Side-chain changes in a minibinder against arsenate reductase

A loop cysteine, set among arginines and a lysine, marks the site on arsenate reductase addressed by this 78-residue helical minibinder. All structures and binding effects here are model predictions, and experiments might show otherwise.

Target sequence: MSQVTIYHNPRCSKSRQTLELLQKNNIEPEIVEYLKTPPNAAELQDILAKLNLSAEQLMRKKETVYKELGLAGINDEDELITAMINNPKLIERPIVISGDKAAIGRPPEAVLDILS

Starting binder: HKNKKLSKKELRRRKRKLRRLIRKLEALMNGKYSEYDEAADAMMNRIYDDKDLTEDELDAMEAKLRYMIGEVRRMKAQ

Modelled complex:
Amino acid sequence: MSQVTIYHNPRCSKSRQTLELLQKNNIEPEIVEYLKTPPNAAELQDILAKLNLSAEQLMRKKETVYKELGLAGINDEDELITAMINNPKLIERPIVISGDKAAIGRPPEAVLDILS
Amino acid sequence: HKNKKLSKKELRRRKRKLRRLIRKLEALMNGKYSEYDEAADAMMNRIYDDKDLTEDELDAMEAKLRYMIGEVRRMKAQ
């Protein structure tokens, strides 16, 4: 069984529901509170590769900081990654990682597809 | 008088009860019903941020959670 990691925000209902779902499936993941301990660039790039998403696709576009930084107008992948590292509220959550796979728990049950 | 300042121990106990109700609501929603996600987030933020919640405020939060639990149960019964 692969080690499972959840990038977790305990203030977010979907993040809480996803963690509960993992636990109901007898998985006790490593919990990373990414707002306290943001990923570095290499970690975020690895997450994006496993999700098969661009940085733009991972971003929470309704955040005030997304508009303040004009991120809609930015196409440079590295610049968007830097923005998420410096402003981790921009990172969509929760992210569950199991081995070479990742999923966003929206809906929470989507993470079951990567567990096996 | 329910506006009295609670001890830290009593406040932690009441906050634990509220967290259990939030978990119950979220278990009922089971990813299929998202109508109260934002309300649950707002309640959780108050639990984390407000050190001086009064008994009246805690009672109101509990009542609102119980109302939302009842509403989700009614939706599922349809």
């Amino acid at each position: 069984m692969s080690q499972v990691t959840i990038y977790h925000n305990p203030r977010c209902s979907k993040s809480r529901q996803t963690l509960e779902l993992l636990q109901k499936n007898n998985i006790e993941p490593e919990i990373v509170e990414y707002l306290k301990t943001p990923p570095n660039a290499a970690e975020l790039q690895d997450i994006l590769a496993k999700l098969n998403l661009s940085a733009e696709q991972l971003m929470r576009k309704k955040e005030t900081v997304y508009k303040e930084l004009g991120l809609a107008g930015i196409n440079d992948e590295d610049e968007l990654i830097t923005a998420m590292i410096n402003n981790p509220k921009l990172i969509e959550r929760p992210i569950v990682i199991s081995g070479d796979k990742a999923a966003i728990g929206r809906p929470p049950e989507a993470v079951l597809d990567i567990l096996s | 008088h329910k506006n009295k300042k609670l001890s830290k121990k009593e406040l932690r106990r009441r906050k634990r009860k509220l967290r259990r109700l939030i978990r119950k609501l979220e278990a009922l929603m089971n990813g299929k019903y998202s109508e109260y996600d934002e309300a649950a987030d707002a309640m959780m933020n108050r639990i984390y941020d407000d050190k001086d919640l009064t008994e009246d405020e805690l009672d109101a939060m509990e009542a609102k959670l119980r109302y939302m639990i009842g509403e989700v149960r009614r939706m599922k019964a349809q």

The site runs from the target's Pro10, Arg11 and Cys12 into a helix bearing Ser13, Lys14, Arg16, Gln17 and Glu20. Each candidate is made from and compared with the template, the best design so far.

The first candidate puts leucine in place of binder Ala27, glutamine in place of Asn45 and valine in place of Tyr48. Ala27 has no steady contact, Asn45 hydrogen-bonds to target Arg11, and Tyr48 rests against target Pro10 and Arg11. With these changes, the binder is expected to bind far less tightly. No reliable complex emerges, possibly because two of the changes disturb the grip on Arg11.

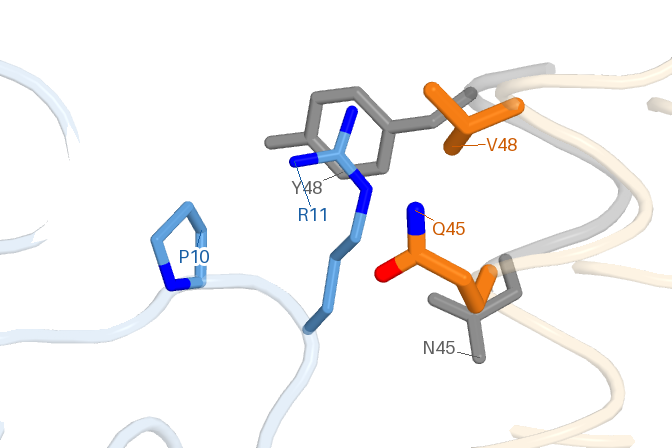
Valine in place of Tyr48 and glutamine in place of Asn45 near target Pro10 and Arg11, with old side chains gray, new ones orange and target residues blue. Only one of the repeated predictions is pictured each time, with dashes for its possible hydrogen bonds; the discussion ignores those that don't recur across predictions.

Next come arginine in place of Glu26 and alanine in place of Asp49. Glu26, in the binder's first helix, touches target Ser13 and Gln17, hydrogen-bonding to the serine, and forms a salt bridge with Arg16. Asp49, in the second helix, pairs with target Arg11. Taken together, the changes appear to strongly disfavor predicted binding. The binder's placement becomes uncertain, plausibly because acids facing arginines are lost.

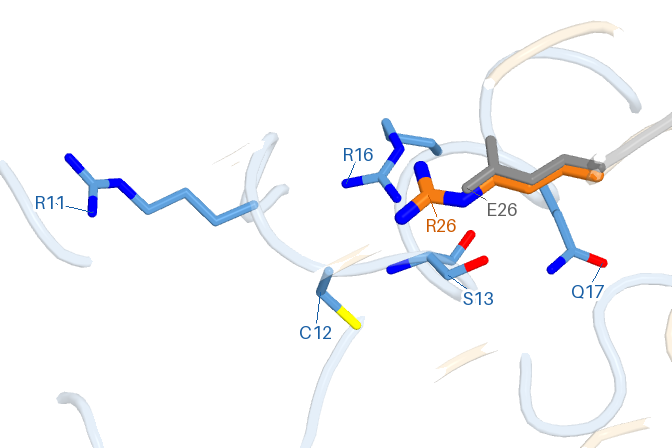
Arginine in place of Glu26, overlaid on the template's pose near target Ser13, Arg16 and Gln17.

If aspartate is introduced in place of that same Glu26, the predicted verdict is improvement. The shorter acid keeps the Arg16 salt bridge and lies against target Arg16 and Gln17, but gives up Ser13. These contacts do not clearly explain the gain. This candidate becomes the template.

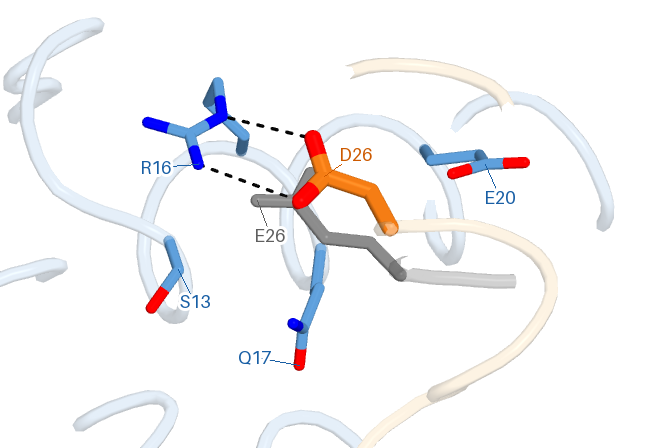
Aspartate in place of Glu26, with target Ser13, Arg16, Gln17 and Glu20.

Another candidate has glutamine in place of Asp26, the partner of target Arg16, and glutamate in place of Asn45, the partner of Arg11. It should, by prediction, bind far less tightly than the template. No dependable arrangement is found. Lost charge at 26 or added length at 45 could be responsible.

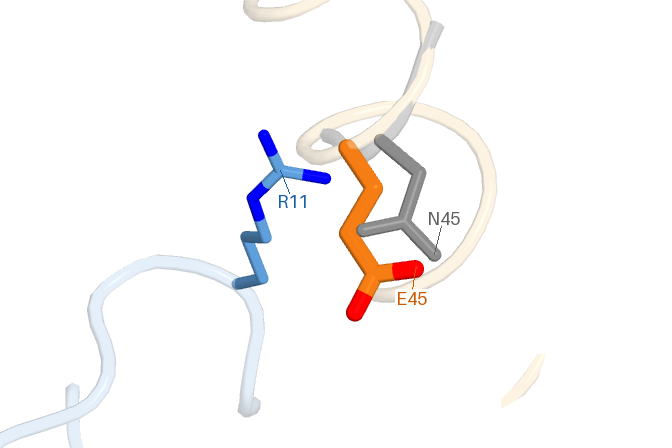
Glutamate in place of Asn45, overlaid on the template's pose beside target Arg11.

The same two positions change again, with glutamate in place of Asp26 and aspartate in place of Asn45, alongside lysine in place of Ala27, which grazes target Glu20. If the binder takes on all three, its modelled engagement will likely be severely impaired. The complex is poorly defined. Since the starting design accommodates Glu26, suspicion falls on the other two changes.

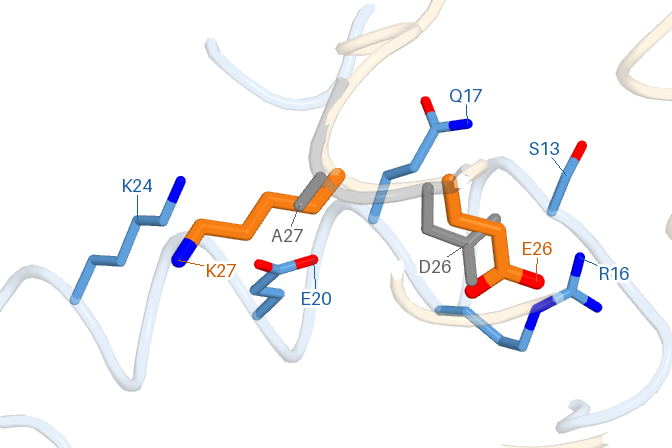
Glutamate in place of Asp26 and lysine in place of Ala27, overlaid on the template's pose near target Arg16, Gln17, Glu20 and Lys24.

With leucine alone in place of Asp26, which pairs with target Arg16, the binder is expected to bind far less tightly. It finds no convincing position. Leucine resembles aspartate in shape but is uncharged and nonpolar, which suggests that packing cannot replace the salt bridge.

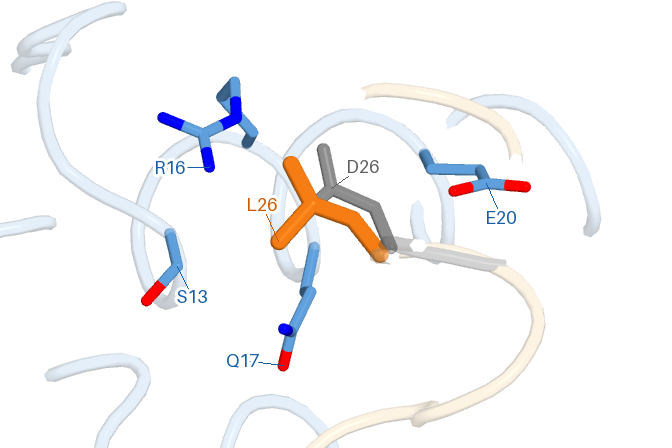
Leucine in place of Asp26, overlaid on the template's pose near target Arg16 and Gln17.

The next change is arginine in place of Asn45, which hydrogen-bonds to target Arg11. Taken on its own, it appears highly unfavorable to computed binding. Arg45 lies against Arg11 without that bond. Binder Asp41 gains contact with target Ser13, but hydrogen bonds from the Gly31 backbone to target Gln17 and from Asp37 to Ser13 disappear. A long cation beside another may push the interface out of register.

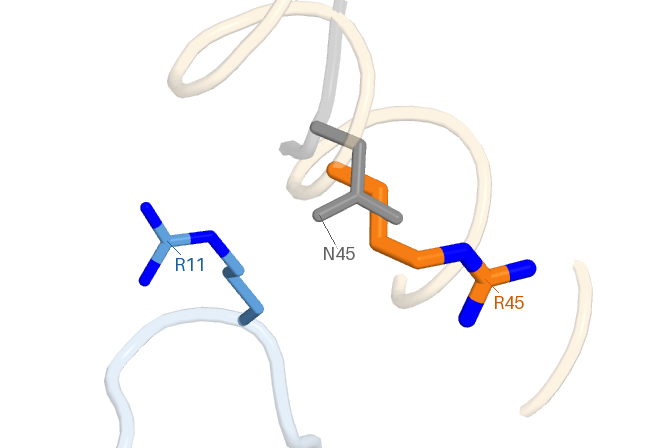
Arginine in place of Asn45, with target Arg11.

A further candidate combines glutamate in place of Asp26, glutamate in place of Ser34 and lysine in place of Met75. Asp26 pairs with target Arg16, Ser34 only brushes target Lys14, and Met75, in the third helix, has no steady contact. If these are introduced, the predicted result is an improvement, and the candidate becomes the template. Glu26 keeps Arg16 and recovers the Ser13 hydrogen bond, Glu34 forms a salt bridge with Lys14, and Lys75 makes no lasting contact. Binder Arg23 also pairs with target Glu20, while Met44 loses a contact with Arg11. The added charge pairs may explain the gain, though no change is isolated.

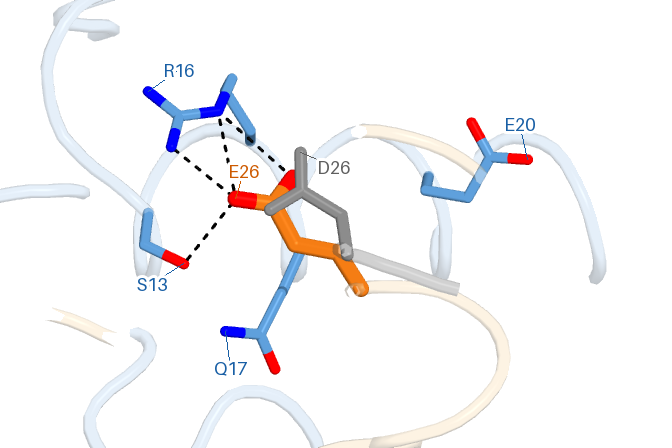
Glutamate in place of Asp26, with target Ser13, Arg16, Gln17 and Glu20.

Lysine in place of Arg23, the partner of target Glu20, comes with valine in place of Met44, which leans on target Arg16. This variant should bind more tightly in the model, and it is carried forward as the template. Lys23 keeps the salt bridge and Val44 touches both Arg11 and Arg16, while Glu26 stops packing against Ser13 but still hydrogen-bonds to it. Compact valine may fit well between the arginines, although lysine could share the credit.

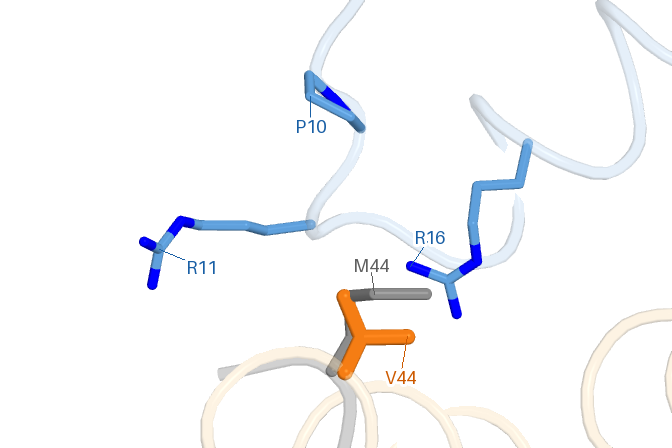
Valine in place of Met44, with target Pro10, Arg11 and Arg16.

Asparagine in place of Glu26 and isoleucine in place of Asp49 alter the partners of target Arg16 and Arg11, respectively. If the binder takes on both, its predicted engagement will likely be much weakened. No trustworthy complex forms, perhaps because neither replacement offers a negative charge.

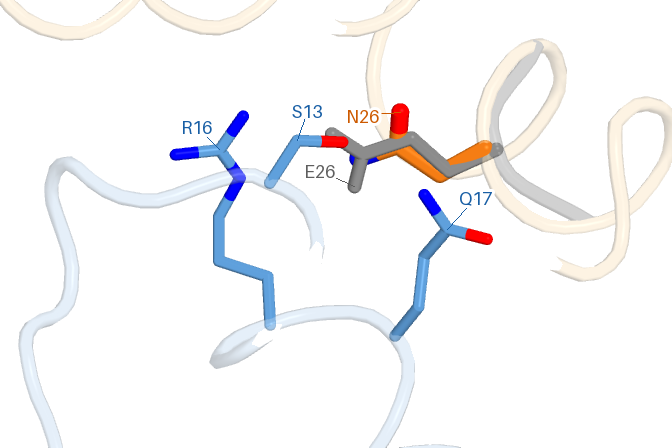
Asparagine in place of Glu26, overlaid on the template's pose near target Ser13, Arg16 and Gln17.

The following candidate has tyrosine in place of Asn30, a loop residue skimming target Gln17, and tryptophan in place of Glu34, which lies against and pairs with target Lys14. With these, binding is expected to be far weaker. The docking is unresolved. Serine is tolerated at 34, so aromatic bulk at either position may matter more than the lost charge.

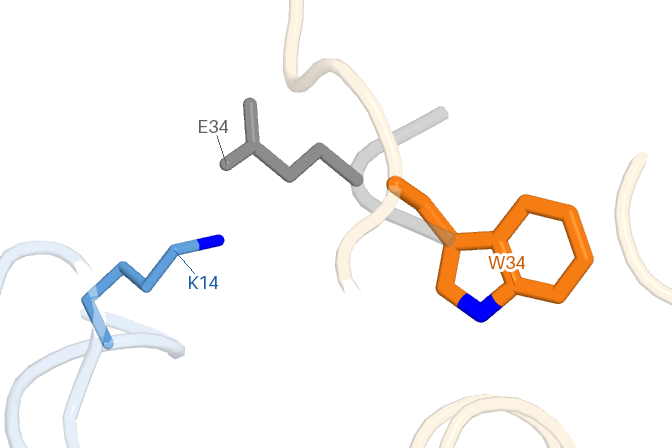
Tryptophan in place of Glu34, with target Lys14.

Next are glutamate in place of Ile22, isoleucine in place of Glu34 and glutamate in place of Asp37. Ile22 scarcely reaches target Arg16, Glu34 and Asp37 both pair with Lys14, and Asp37 also hydrogen-bonds to target Ser13 and Gln17. Together, they appear to sharply disfavor modelled binding. No settled complex results. Lengthening Asp37 may upset its closely spaced bonds, but the other changes could contribute.

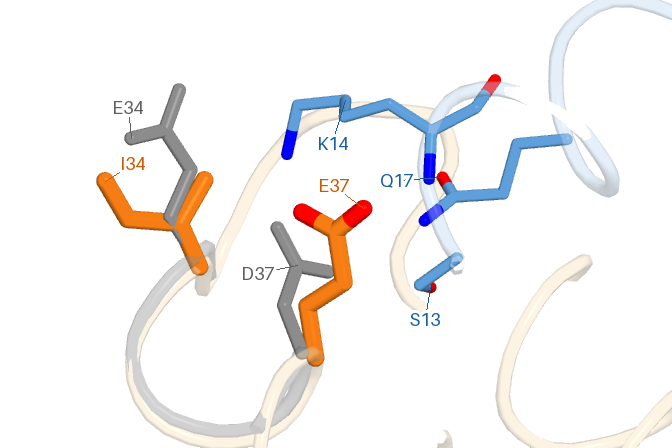
Glutamate in place of Asp37 and isoleucine in place of Glu34, overlaid on the template's pose near target Ser13, Lys14 and Gln17.

Glutamine in place of Asn30, at the edge of target Gln17, accompanies isoleucine in place of Asp41. That aspartate touches target Cys12, hydrogen-bonds to the Ser13 backbone and pairs with Arg16. If both are introduced, the computed verdict is severe impairment. The binding mode is unclear. Isoleucine can make neither polar interaction, making it the likelier cause.

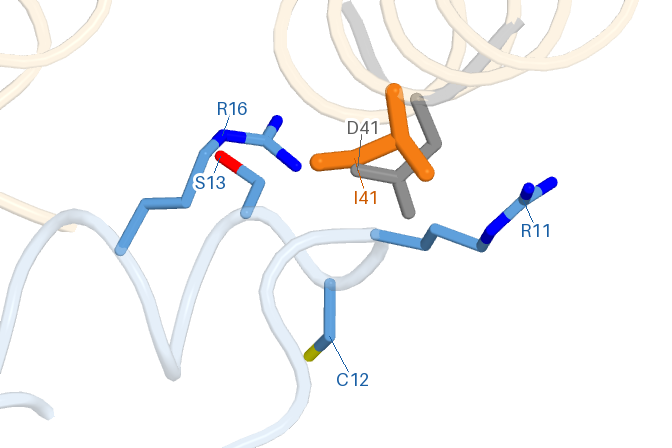
Isoleucine in place of Asp41, overlaid on the template's pose near target Cys12, Ser13 and Arg16.

Another candidate has arginine in place of Lys23, histidine in place of Asn45 and methionine in place of Ile69. Lys23 pairs with target Glu20, Asn45 bonds to Arg11, and Ile69 has no steady contact. It should, by prediction, bind far less tightly than the template. His45 keeps the hydrogen bond and Met69 gains no contact, but Arg23 only grazes Glu20 and binder Glu34 loses its salt bridge to Lys14. Those losses may contribute, without clearly accounting for so large a drop.

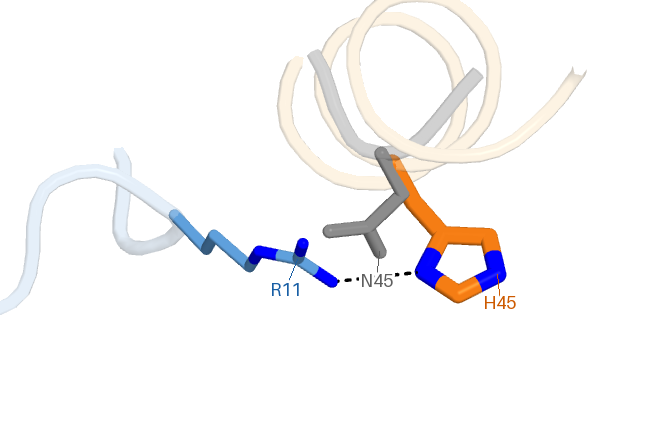
Histidine in place of Asn45, with target Arg11.

Glutamine in place of Glu26, lysine in place of Ala40 and glycine in place of Asp41 come next. Both acids pair with target Arg16, while Ala40 lightly touches Ser13 and Arg16. If the binder takes these on, its modelled engagement will likely be greatly reduced. No credible complex is obtained. Arg16 loses its acidic partners and gains a positive neighbor, and glycine may loosen the helix.

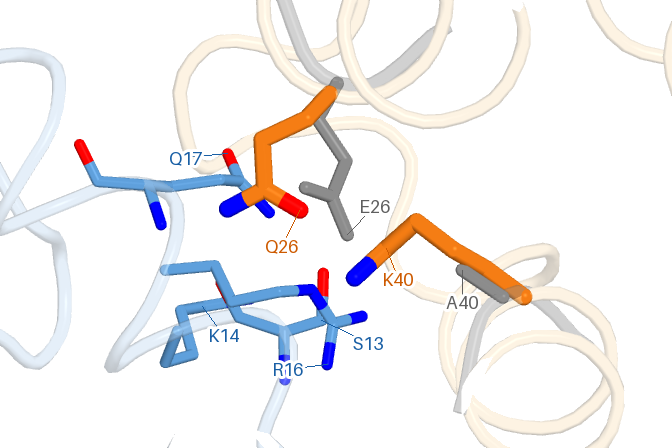
Glutamine in place of Glu26 and lysine in place of Ala40, overlaid on the template's pose near target Ser13, Lys14, Arg16 and Gln17.

With leucine alone in place of Glu26, which bonds to target Ser13 and pairs with Arg16, the binder is expected to bind far less tightly. Its position is again undetermined, suggesting that Glu34 and Val44 cannot make up for a missing acid here.

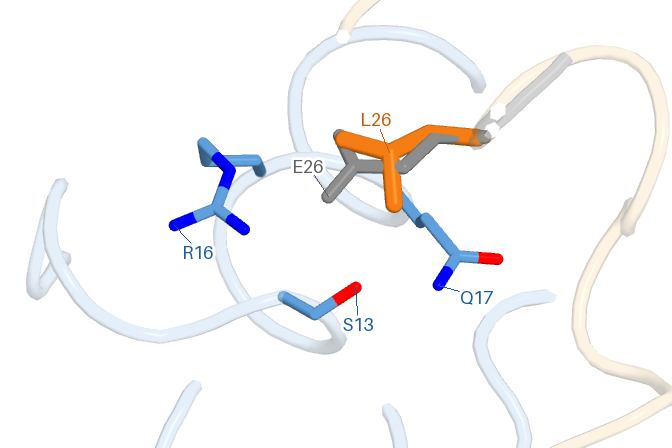
Leucine in place of Glu26, overlaid on the template's pose near target Ser13, Arg16 and Gln17.

The best design overall is the template with Lys23, Glu34, Val44 and Lys75, and with Glu26 restored. It is predicted to bind far better than the start, through a confidently modelled interface.

Final binder: HKNKKLSKKELRRRKRKLRRLIKKLEALMNGKYEEYDEAADAMVNRIYDDKDLTEDELDAMEAKLRYMIGEVRRKKAQ

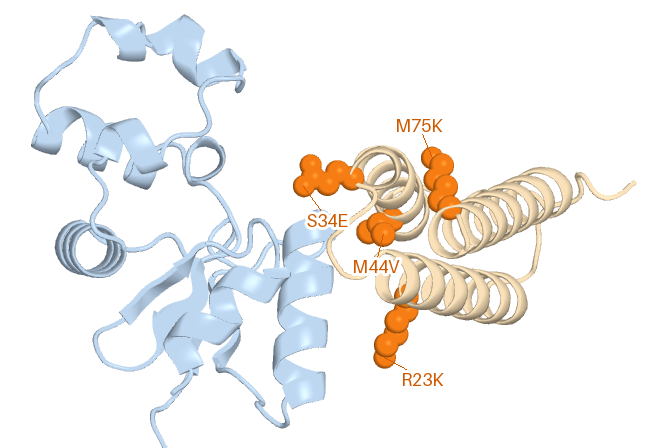
The final complex, with the target pale blue, the binder pale orange and side chains that differ from the start as orange spheres.

The predictions favor an acidic binder face against this largely basic site. Position 26 calls for glutamate or aspartate, which joins Asp41 at target Arg16. Asp37 ties together target Ser13, Lys14 and Gln17, supported by Glu34 at Lys14 and the Gly31 backbone at Gln17. Target Arg11 is held by a small amide at 45, an aromatic ring at 48 and an acid at 49, with compact, nonpolar Val44 between the arginines. Lys23 answers the acidic target Glu20. The clearest things to avoid, each tested alone, are leucine at 26 and arginine at 45. On the weaker evidence of combined changes, the predictions also disfavor other replacements of Asn45, removing the acids at 41 and 49, lengthening Asp37, and large aromatics at 30 and 34.